Side-chain recognition between a nanobody and a glucose-subfamily IIA component

A lone glutamate stands among the largely nonpolar strand residues of this binding site, with a pair of methionines on a loop nearby. The site belongs to the glucose-subfamily IIA component of a phosphotransferase system (PTS) from Atopobiaceae, and the binder is a nanobody.

Target sequence: MGLFDRMKRGKKGVDERGEALVVKAPASGTVVRMEDLPDPVFAGGMMGRAVGIRPECGEVFAPVDGTILAAMPHAFGLACEDGVEVIVHVGVDTVEMKGDGFDVKVKKGQTVKAGSALVAFDRDKVAKAGYDDTVIMAVSNSGDLEEQGRRVKVAEAENVEVGDTLITVAR

Starting nanobody: QLQLVESGGGLVQAGGSMRLSCAASGSVLFYIEGWHRQAPGKQRELVAAIFYSRTQYDDSVKGRFTISRDNTKNTVYLQMNSLKVEDTAVYYCARVNVIDYGEEYWGQGTQVTVSS

Structure prediction before any mutation:
Amino acid sequence: MGLFDRMKRGKKGVDERGEALVVKAPASGTVVRMEDLPDPVFAGGMMGRAVGIRPECGEVFAPVDGTILAAMPHAFGLACEDGVEVIVHVGVDTVEMKGDGFDVKVKKGQTVKAGSALVAFDRDKVAKAGYDDTVIMAVSNSGDLEEQGRRVKVAEAENVEVGDTLITVAR
Amino acid sequence: QLQLVESGGGLVQAGGSMRLSCAASGSVLFYIEGWHRQAPGKQRELVAAIFYSRTQYDDSVKGRFTISRDNTKNTVYLQMNSLKVEDTAVYYCARVNVIDYGEEYWGQGTQVTVSS
Repeated sequence: MGLFDRMKRGKKGVDERGEALVVKAPASGTVVRMEDLPDPVFAGGMMGRAVGIRPECGEVFAPVDGTILAAMPHAFGLACEDGVEVIVHVGVDTVEMKGDGFDVKVKKGQTVKAGSALVAFDRDKVAKAGYDDTVIMAVSNSGDLEEQGRRVKVAEAENVEVGDTLITVAR
Repeated sequence: QLQLVESGGGLVQAGGSMRLSCAASGSVLFYIEGWHRQAPGKQRELVAAIFYSRTQYDDSVKGRFTISRDNTKNTVYLQMNSLKVEDTAVYYCARVNVIDYGEEYWGQGTQVTVSS
């Protein structure tokens, strides 16, 4: 490594002072890239920049501090105070289960902290009903954020635990 | 999530242009927003829809109509160019929640009449 390269690439205060919003993994498991998501709407970018997790267990947590603006047994919409909007969707086509096997821990209007429980769900029931249990997270307004110069980045990890950084959004 | 208020309809000559507006009172987070139309004796049909940066159009209006959104005014627009007599209809704006699938709201409609 050359001396000049260190001066050029130092992690000086730019990254540390450039307040990135951290969007944390809502479940522990294997990361699924957006293009590989088993839901074509999310995979195609219709809901913004997305990433999935093949979950190790049936507990799903808030990925950000924010307000719950929509809550169904299988899906949650959260708004952060800095204008970032996040969808957490549990499984594929799981709306068809009509809440069977899902124990929702939050309600519309509730303020939550990252790491608060959103839902506990029965993975065996999801599998028996014939549905994929991949947990999908999307920054639904990522297009608007990027037009404002706020970069949305998905971590390169292959596996995550709840609370790990999964998406960052520049401020 | 109180009301959708349409404006901008009226009479226009074929080949002309018109812009419809739909102002929402309340949050539109996690809603698909769009325009439908219903011509006399016909079924209501989707014309254009928008969800954040993604848009979709009926084939009959592609290249002539543009849907757009002004977040600061909480307003969705339908810019209609190269209007044809066949575009004559009552136009309704709508929004449909992508998370709570039964939650949808409709405007009262605005008449667009295209004369030859």

Residues are numbered sequentially along each chain, without an antibody numbering scheme. Every structure and change in binding described here is computed, and none has been measured.

1. The first variant has leucine in place of Ile99 and alanine in place of Tyr101, both in the nanobody's CDR3 loop. Ile99 rests on the target's Ala70, Met72 and Ala75, and Tyr101 on its Val95. Predicted binding is essentially unchanged, and the starting design is kept. Leu99 lies against target Phe42, Ala75 and His89 and makes a backbone hydrogen bond to His74, while Ala101 has no steady partner. New contacts elsewhere, including hydrogen bonds from binder Ser53 to target Asp144, may offset what is lost.

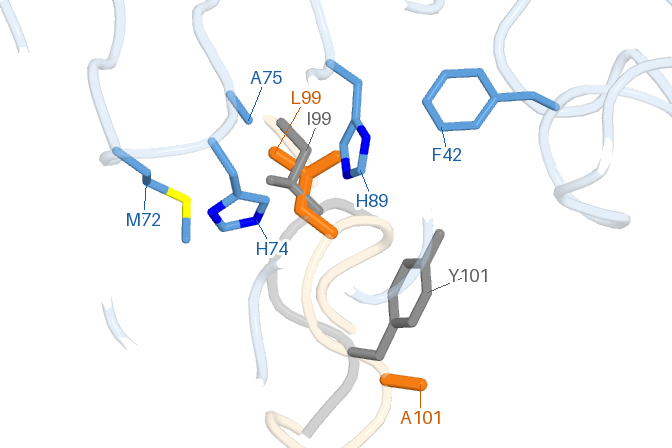
Leucine in place of Ile99 and alanine in place of Tyr101 near target Phe42, His74 and His89, with the old binder laid onto the new pose, old side chains gray, new ones orange and target residues blue. Dashes in these pictures mark polar contacts in a single prediction; a bond that most other predictions lack is treated as absent in the text.

2. Tryptophan goes in place of Ile99, and tyrosine in place of Asp100, which shares target Met72 with the isoleucine. The variant ranks lower than the starting design. Its position on the target is uncertain, so no new contacts can be assigned. Two adjacent aromatic rings may be too bulky here, though neither is tested alone.

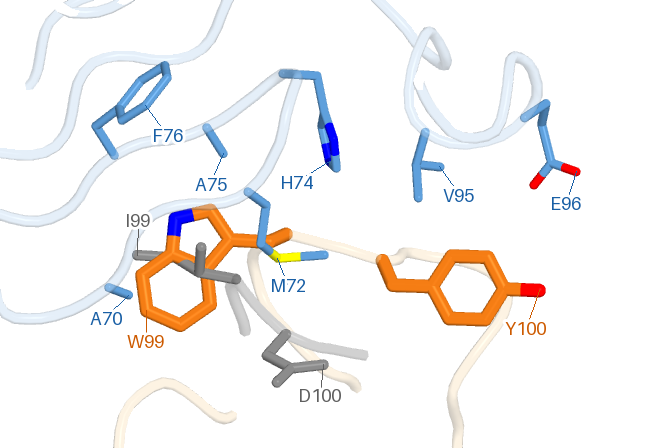
Tryptophan in place of Ile99 and tyrosine in place of Asp100, with target Ala70, Met72 and Ala75.

3. Tyrosine in place of Arg54, a CDR2 residue lying on target Met46, is combined with asparagine in place of Ile99, on the patch around target Ala75. The calculation disfavors the pair and yields no reliable pose. A polar amide plausibly suits that nonpolar patch poorly, but the tyrosine may also contribute.

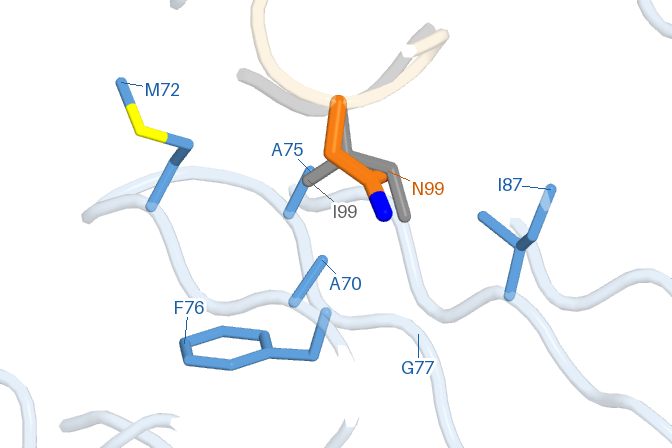
Asparagine in place of Ile99, laid onto the earlier design's pose beside target Ala70, Met72 and Ala75.

4. Arginine in place of Tyr101 exchanges the ring on target Val95 for a flexible cation. This variant scores about level with the starting design, which is retained. The pose shifts, Arg101 forms a salt bridge with target Asp93, and binder Leu29 leaves target Glu85. The ion pair may merely compensate for lost packing.

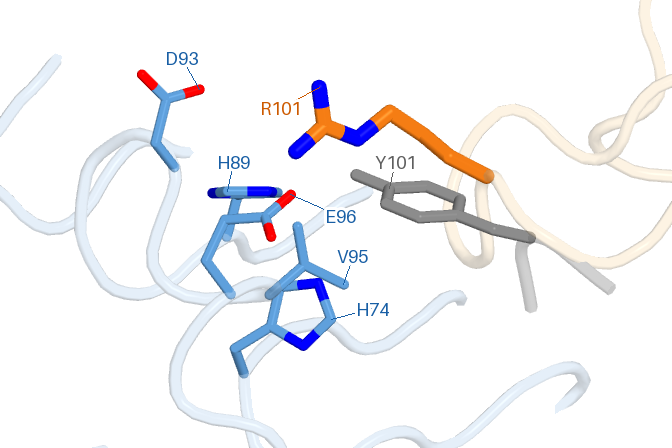
Arginine in place of Tyr101, with target Asp93, Val95 and Glu96.

5. Aspartate in place of Glu103 shortens a CDR3 side chain that only grazes target Lys108. The modelled interface neither improves nor deteriorates appreciably, and glutamate stays. Asp103 makes no lasting contact, while binder Leu29 and Ile99 lose touch with target Glu85 and Ala70, respectively. The acid apparently contributes little in this design.

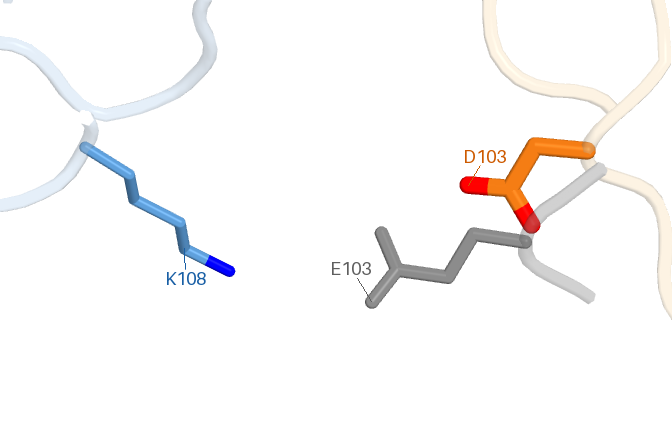
Aspartate in place of Glu103, with target Lys108.

6. Arginine is put in place of Gly102, a CDR3 residue with no steady target contact. Predicted binding is stronger, and this becomes the best design so far. Arg102 only brushes target Met72, while binder Ile99 trades Met72 for target Phe76. The arginine's own contact hardly explains the gain. Replacing a flexible glycine may instead restrain the loop and alter how the isoleucine sits.

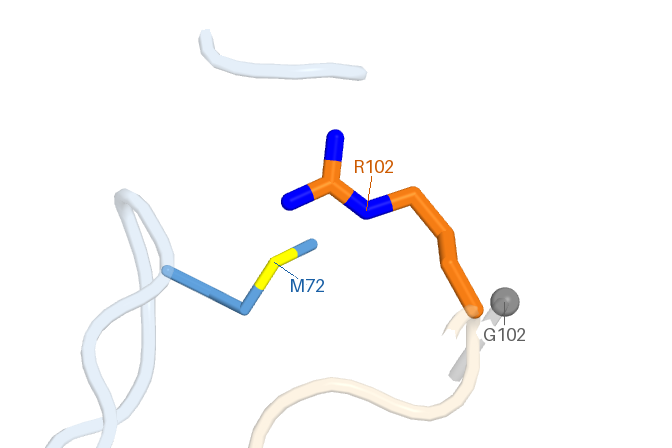
Arginine in place of Gly102, with target Met72.

7. With Arg102 carried forward, leucine goes in place of Tyr52 in CDR2 and histidine in place of Asn97 in CDR3. Tyr52 hydrogen-bonds to target Glu85 and lies against it, Ser140, Asn141 and Asp144, whereas Asn97 just reaches target Ala70. The variant scores far below the best design so far and has no dependable pose. Leucine lacks both the ring and the hydroxyl that suit this polar edge, a likely cost, although the histidine's share is unknown.

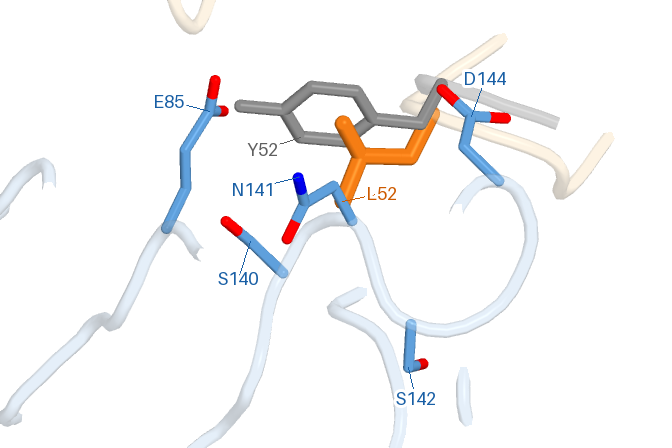
Leucine in place of Tyr52, laid onto the earlier design's pose beside target Glu85, Ser140, Asn141 and Asp144.

8. Leucine in place of Phe51 and glutamine in place of Arg54 both alter CDR2. Phe51 covers target Met46 and Met47, and Arg54 also meets Met46. The modelled interface deteriorates, leaving the nanobody's placement unclear. Methionine packs well against aromatic rings, so losing the phenylalanine may matter, but the two effects cannot be separated.

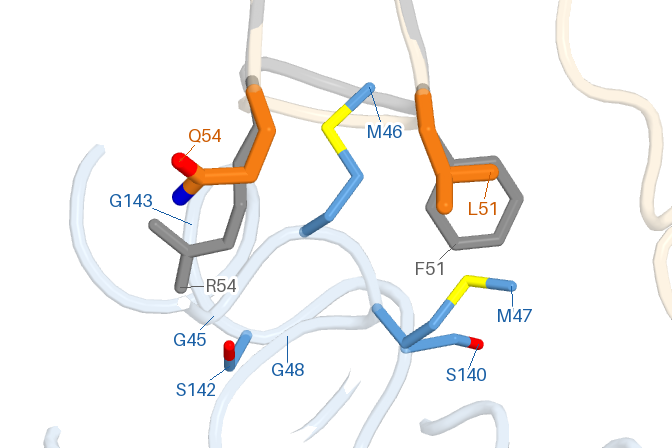
Leucine in place of Phe51 and glutamine in place of Arg54, laid onto the earlier design's pose near target Met46 and Met47.

9. Histidine in place of Ile99 is paired with glutamine in place of Tyr101. The isoleucine now touches target Ala70, Ala75, Phe76, Gly77 and Ile87, and the tyrosine still meets Val95. This variant ranks lower than the best design so far. It adopts a different pose, in which His99 hydrogen-bonds to target Asp39 and rests on Val41, while Gln101 finds no stable contact. As with asparagine, a polar residue at 99 seems ill matched to the nonpolar strands.

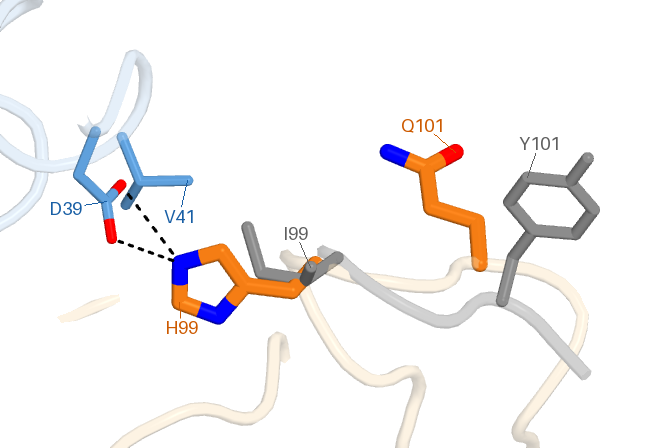
Histidine in place of Ile99 and glutamine in place of Tyr101, with target Asp39 and Val41 and the old binder laid onto the new pose.

10. Glutamine stands in place of Phe51, the ring on target Met46 and Met47, and arginine in place of Asp100, which touches target Met72. Predicted binding is much weaker, and no trustworthy pose emerges. Putting an amide against the methionines probably sacrifices hydrophobic packing, and the charge reversal at 100 may add to the cost.

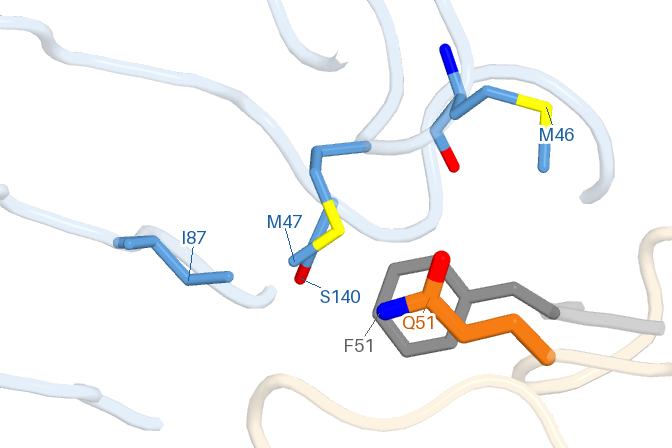
Glutamine in place of Phe51, with target Met46, Met47, Ile87 and Ser140.

11. In CDR1, tryptophan goes in place of Leu29 and isoleucine in place of Phe30. Both old residues touch target Leu69, and Phe30 extends over Gly77, Leu78, Glu85 and Ile87. The calculation strongly disfavors this variant and cannot place it with confidence. A flat ring may fit over the target's glycine as branched isoleucine cannot, or the tryptophan may crowd its neighbors.

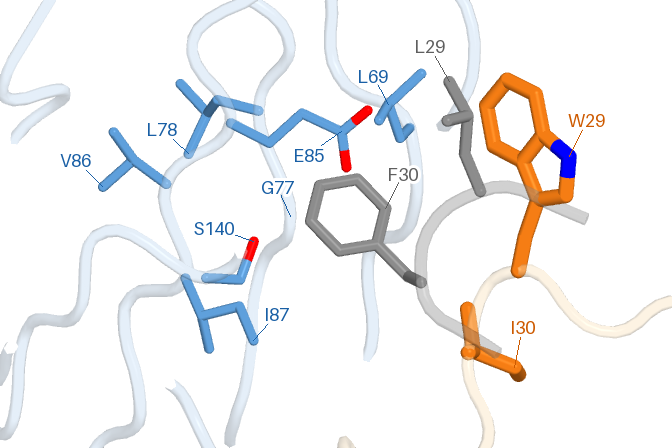
Tryptophan in place of Leu29 and isoleucine in place of Phe30, with target Leu69, Gly77, Glu85 and Ile87.

12. Methionine in place of Tyr52, the hydrogen-bond partner of target Glu85, accompanies phenylalanine in place of Tyr101, which lies on target Val95. The modelled interface deteriorates sharply, and its geometry is unresolved. Because position 101 has tolerated alanine and arginine, the loss of Tyr52 is the likelier cause, consistent with variant 7.

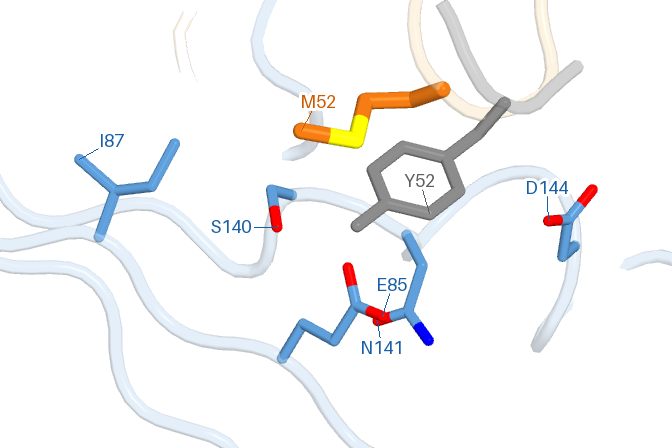
Methionine in place of Tyr52, with target Glu85, Ser140, Asn141 and Asp144.

13. Arginine in place of Leu29 comes with methionine in place of Gln56 in CDR2. Leu29 touches target Leu69, and Gln56 skims target Met46. The variant scores above the best design so far, and both replacements are carried forward. Arg29 keeps the Leu69 contact and adds packing and a salt bridge with target Glu85, while Met56 settles against Met46. Either the complementary charge or the added nonpolar contact could account for the gain.

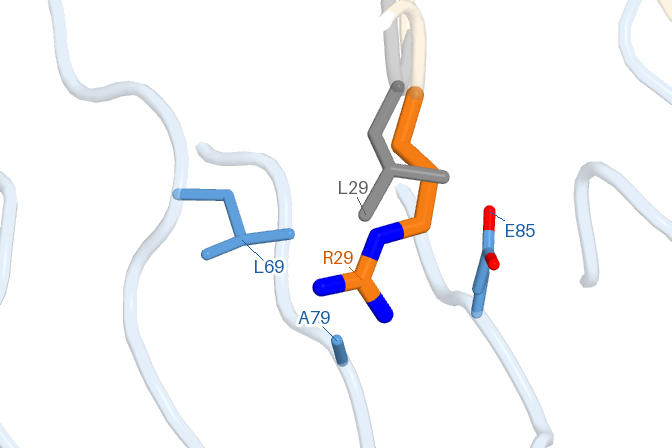
Arginine in place of Leu29, with target Leu69, Ala79 and Glu85.

14. Glycine in place of Arg54 is joined by phenylalanine in place of Tyr101. Arg54 lies along target Gly45 and Met46 and hydrogen-bonds to the Gly45 backbone, while Tyr101 touches target Val95. The calculation favors the pair, and both are kept. Gly54 scarcely meets Met46, and Phe101 has no steady partner. However, binder Phe51 now reaches target Val41, and binder Tyr52 gains a main-chain hydrogen bond with Met46 and contact with Met47, though it no longer packs against Glu85. Glycine may let CDR2 fit the methionine loop more closely, but its effect is not isolated.

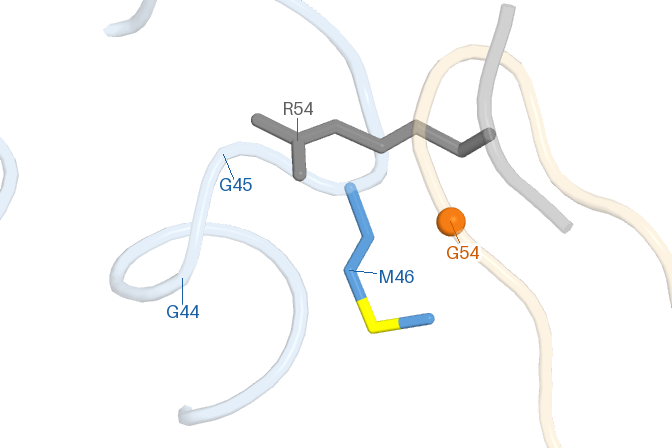
Glycine in place of Arg54, with target Gly44, Gly45 and Met46.

15. Leucine goes in place of Ser53, a CDR2 residue that touches target Met46 and shares a main-chain hydrogen bond with it. The variant ranks far lower than the best design so far. Leu53 keeps both interactions and adds target Gly143, while binder Phe30 loses target Val86. These small changes do not explain so large a drop, though the bulkier side chain may strain a close fit.

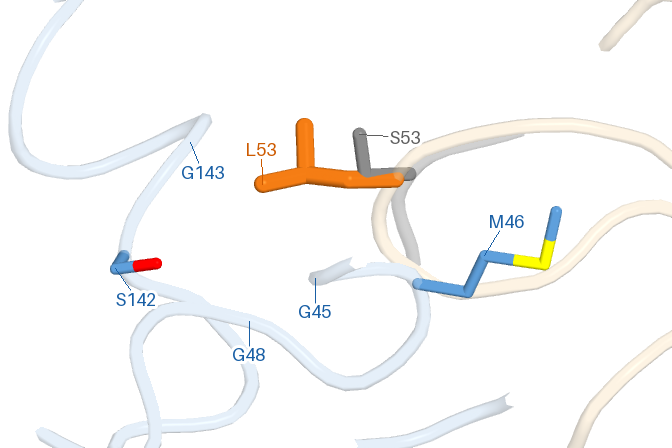
Leucine in place of Ser53, with target Met46 and Gly143.

The best design overall is variant 14, which differs from the start by Arg29, Gly54, Met56, Phe101 and Arg102. It ranks far higher than the starting nanobody, and its interface is predicted with confidence.

Final sequence: QLQLVESGGGLVQAGGSMRLSCAASGSVRFYIEGWHRQAPGKQRELVAAIFYSGTMYDDSVKGRFTISRDNTKNTVYLQMNSLKVEDTAVYYCARVNVIDFREEYWGQGTQVTVSS

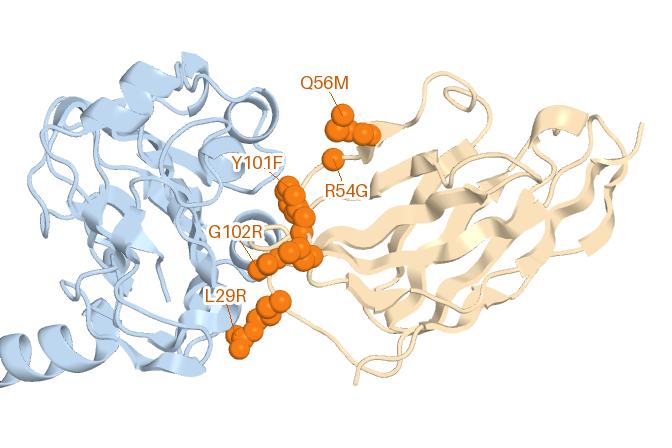
The whole final complex, with the target pale blue, the binder pale orange and the side chains that differ from the start as orange spheres.

The predictions favor a binder that covers the target's nonpolar strands with Phe30 and an aliphatic residue at 99, where isoleucine serves and leucine appears tolerated. Target Glu85 is best met by the hydrogen bond of Tyr52, with Arg29 alongside, although the arginine's salt bridge gives way to simple packing in the final model. Against the target's Met46 and Met47 loop, the favored CDR2 has an aromatic Phe51, small residues at 53 and 54, a nonpolar Met56, and main-chain hydrogen bonds from 52 and 53. In CDR3, arginine is preferred to glycine at 102, position 101 is permissive, and Glu103 pairs with target Lys108 in the final model.

The clearest replacement to avoid is leucine at 53, which is disfavored on its own. On the less direct evidence of paired replacements, the predictions also argue against removing the rings at 30, 51 and 52, and against polar or very bulky side chains at 99.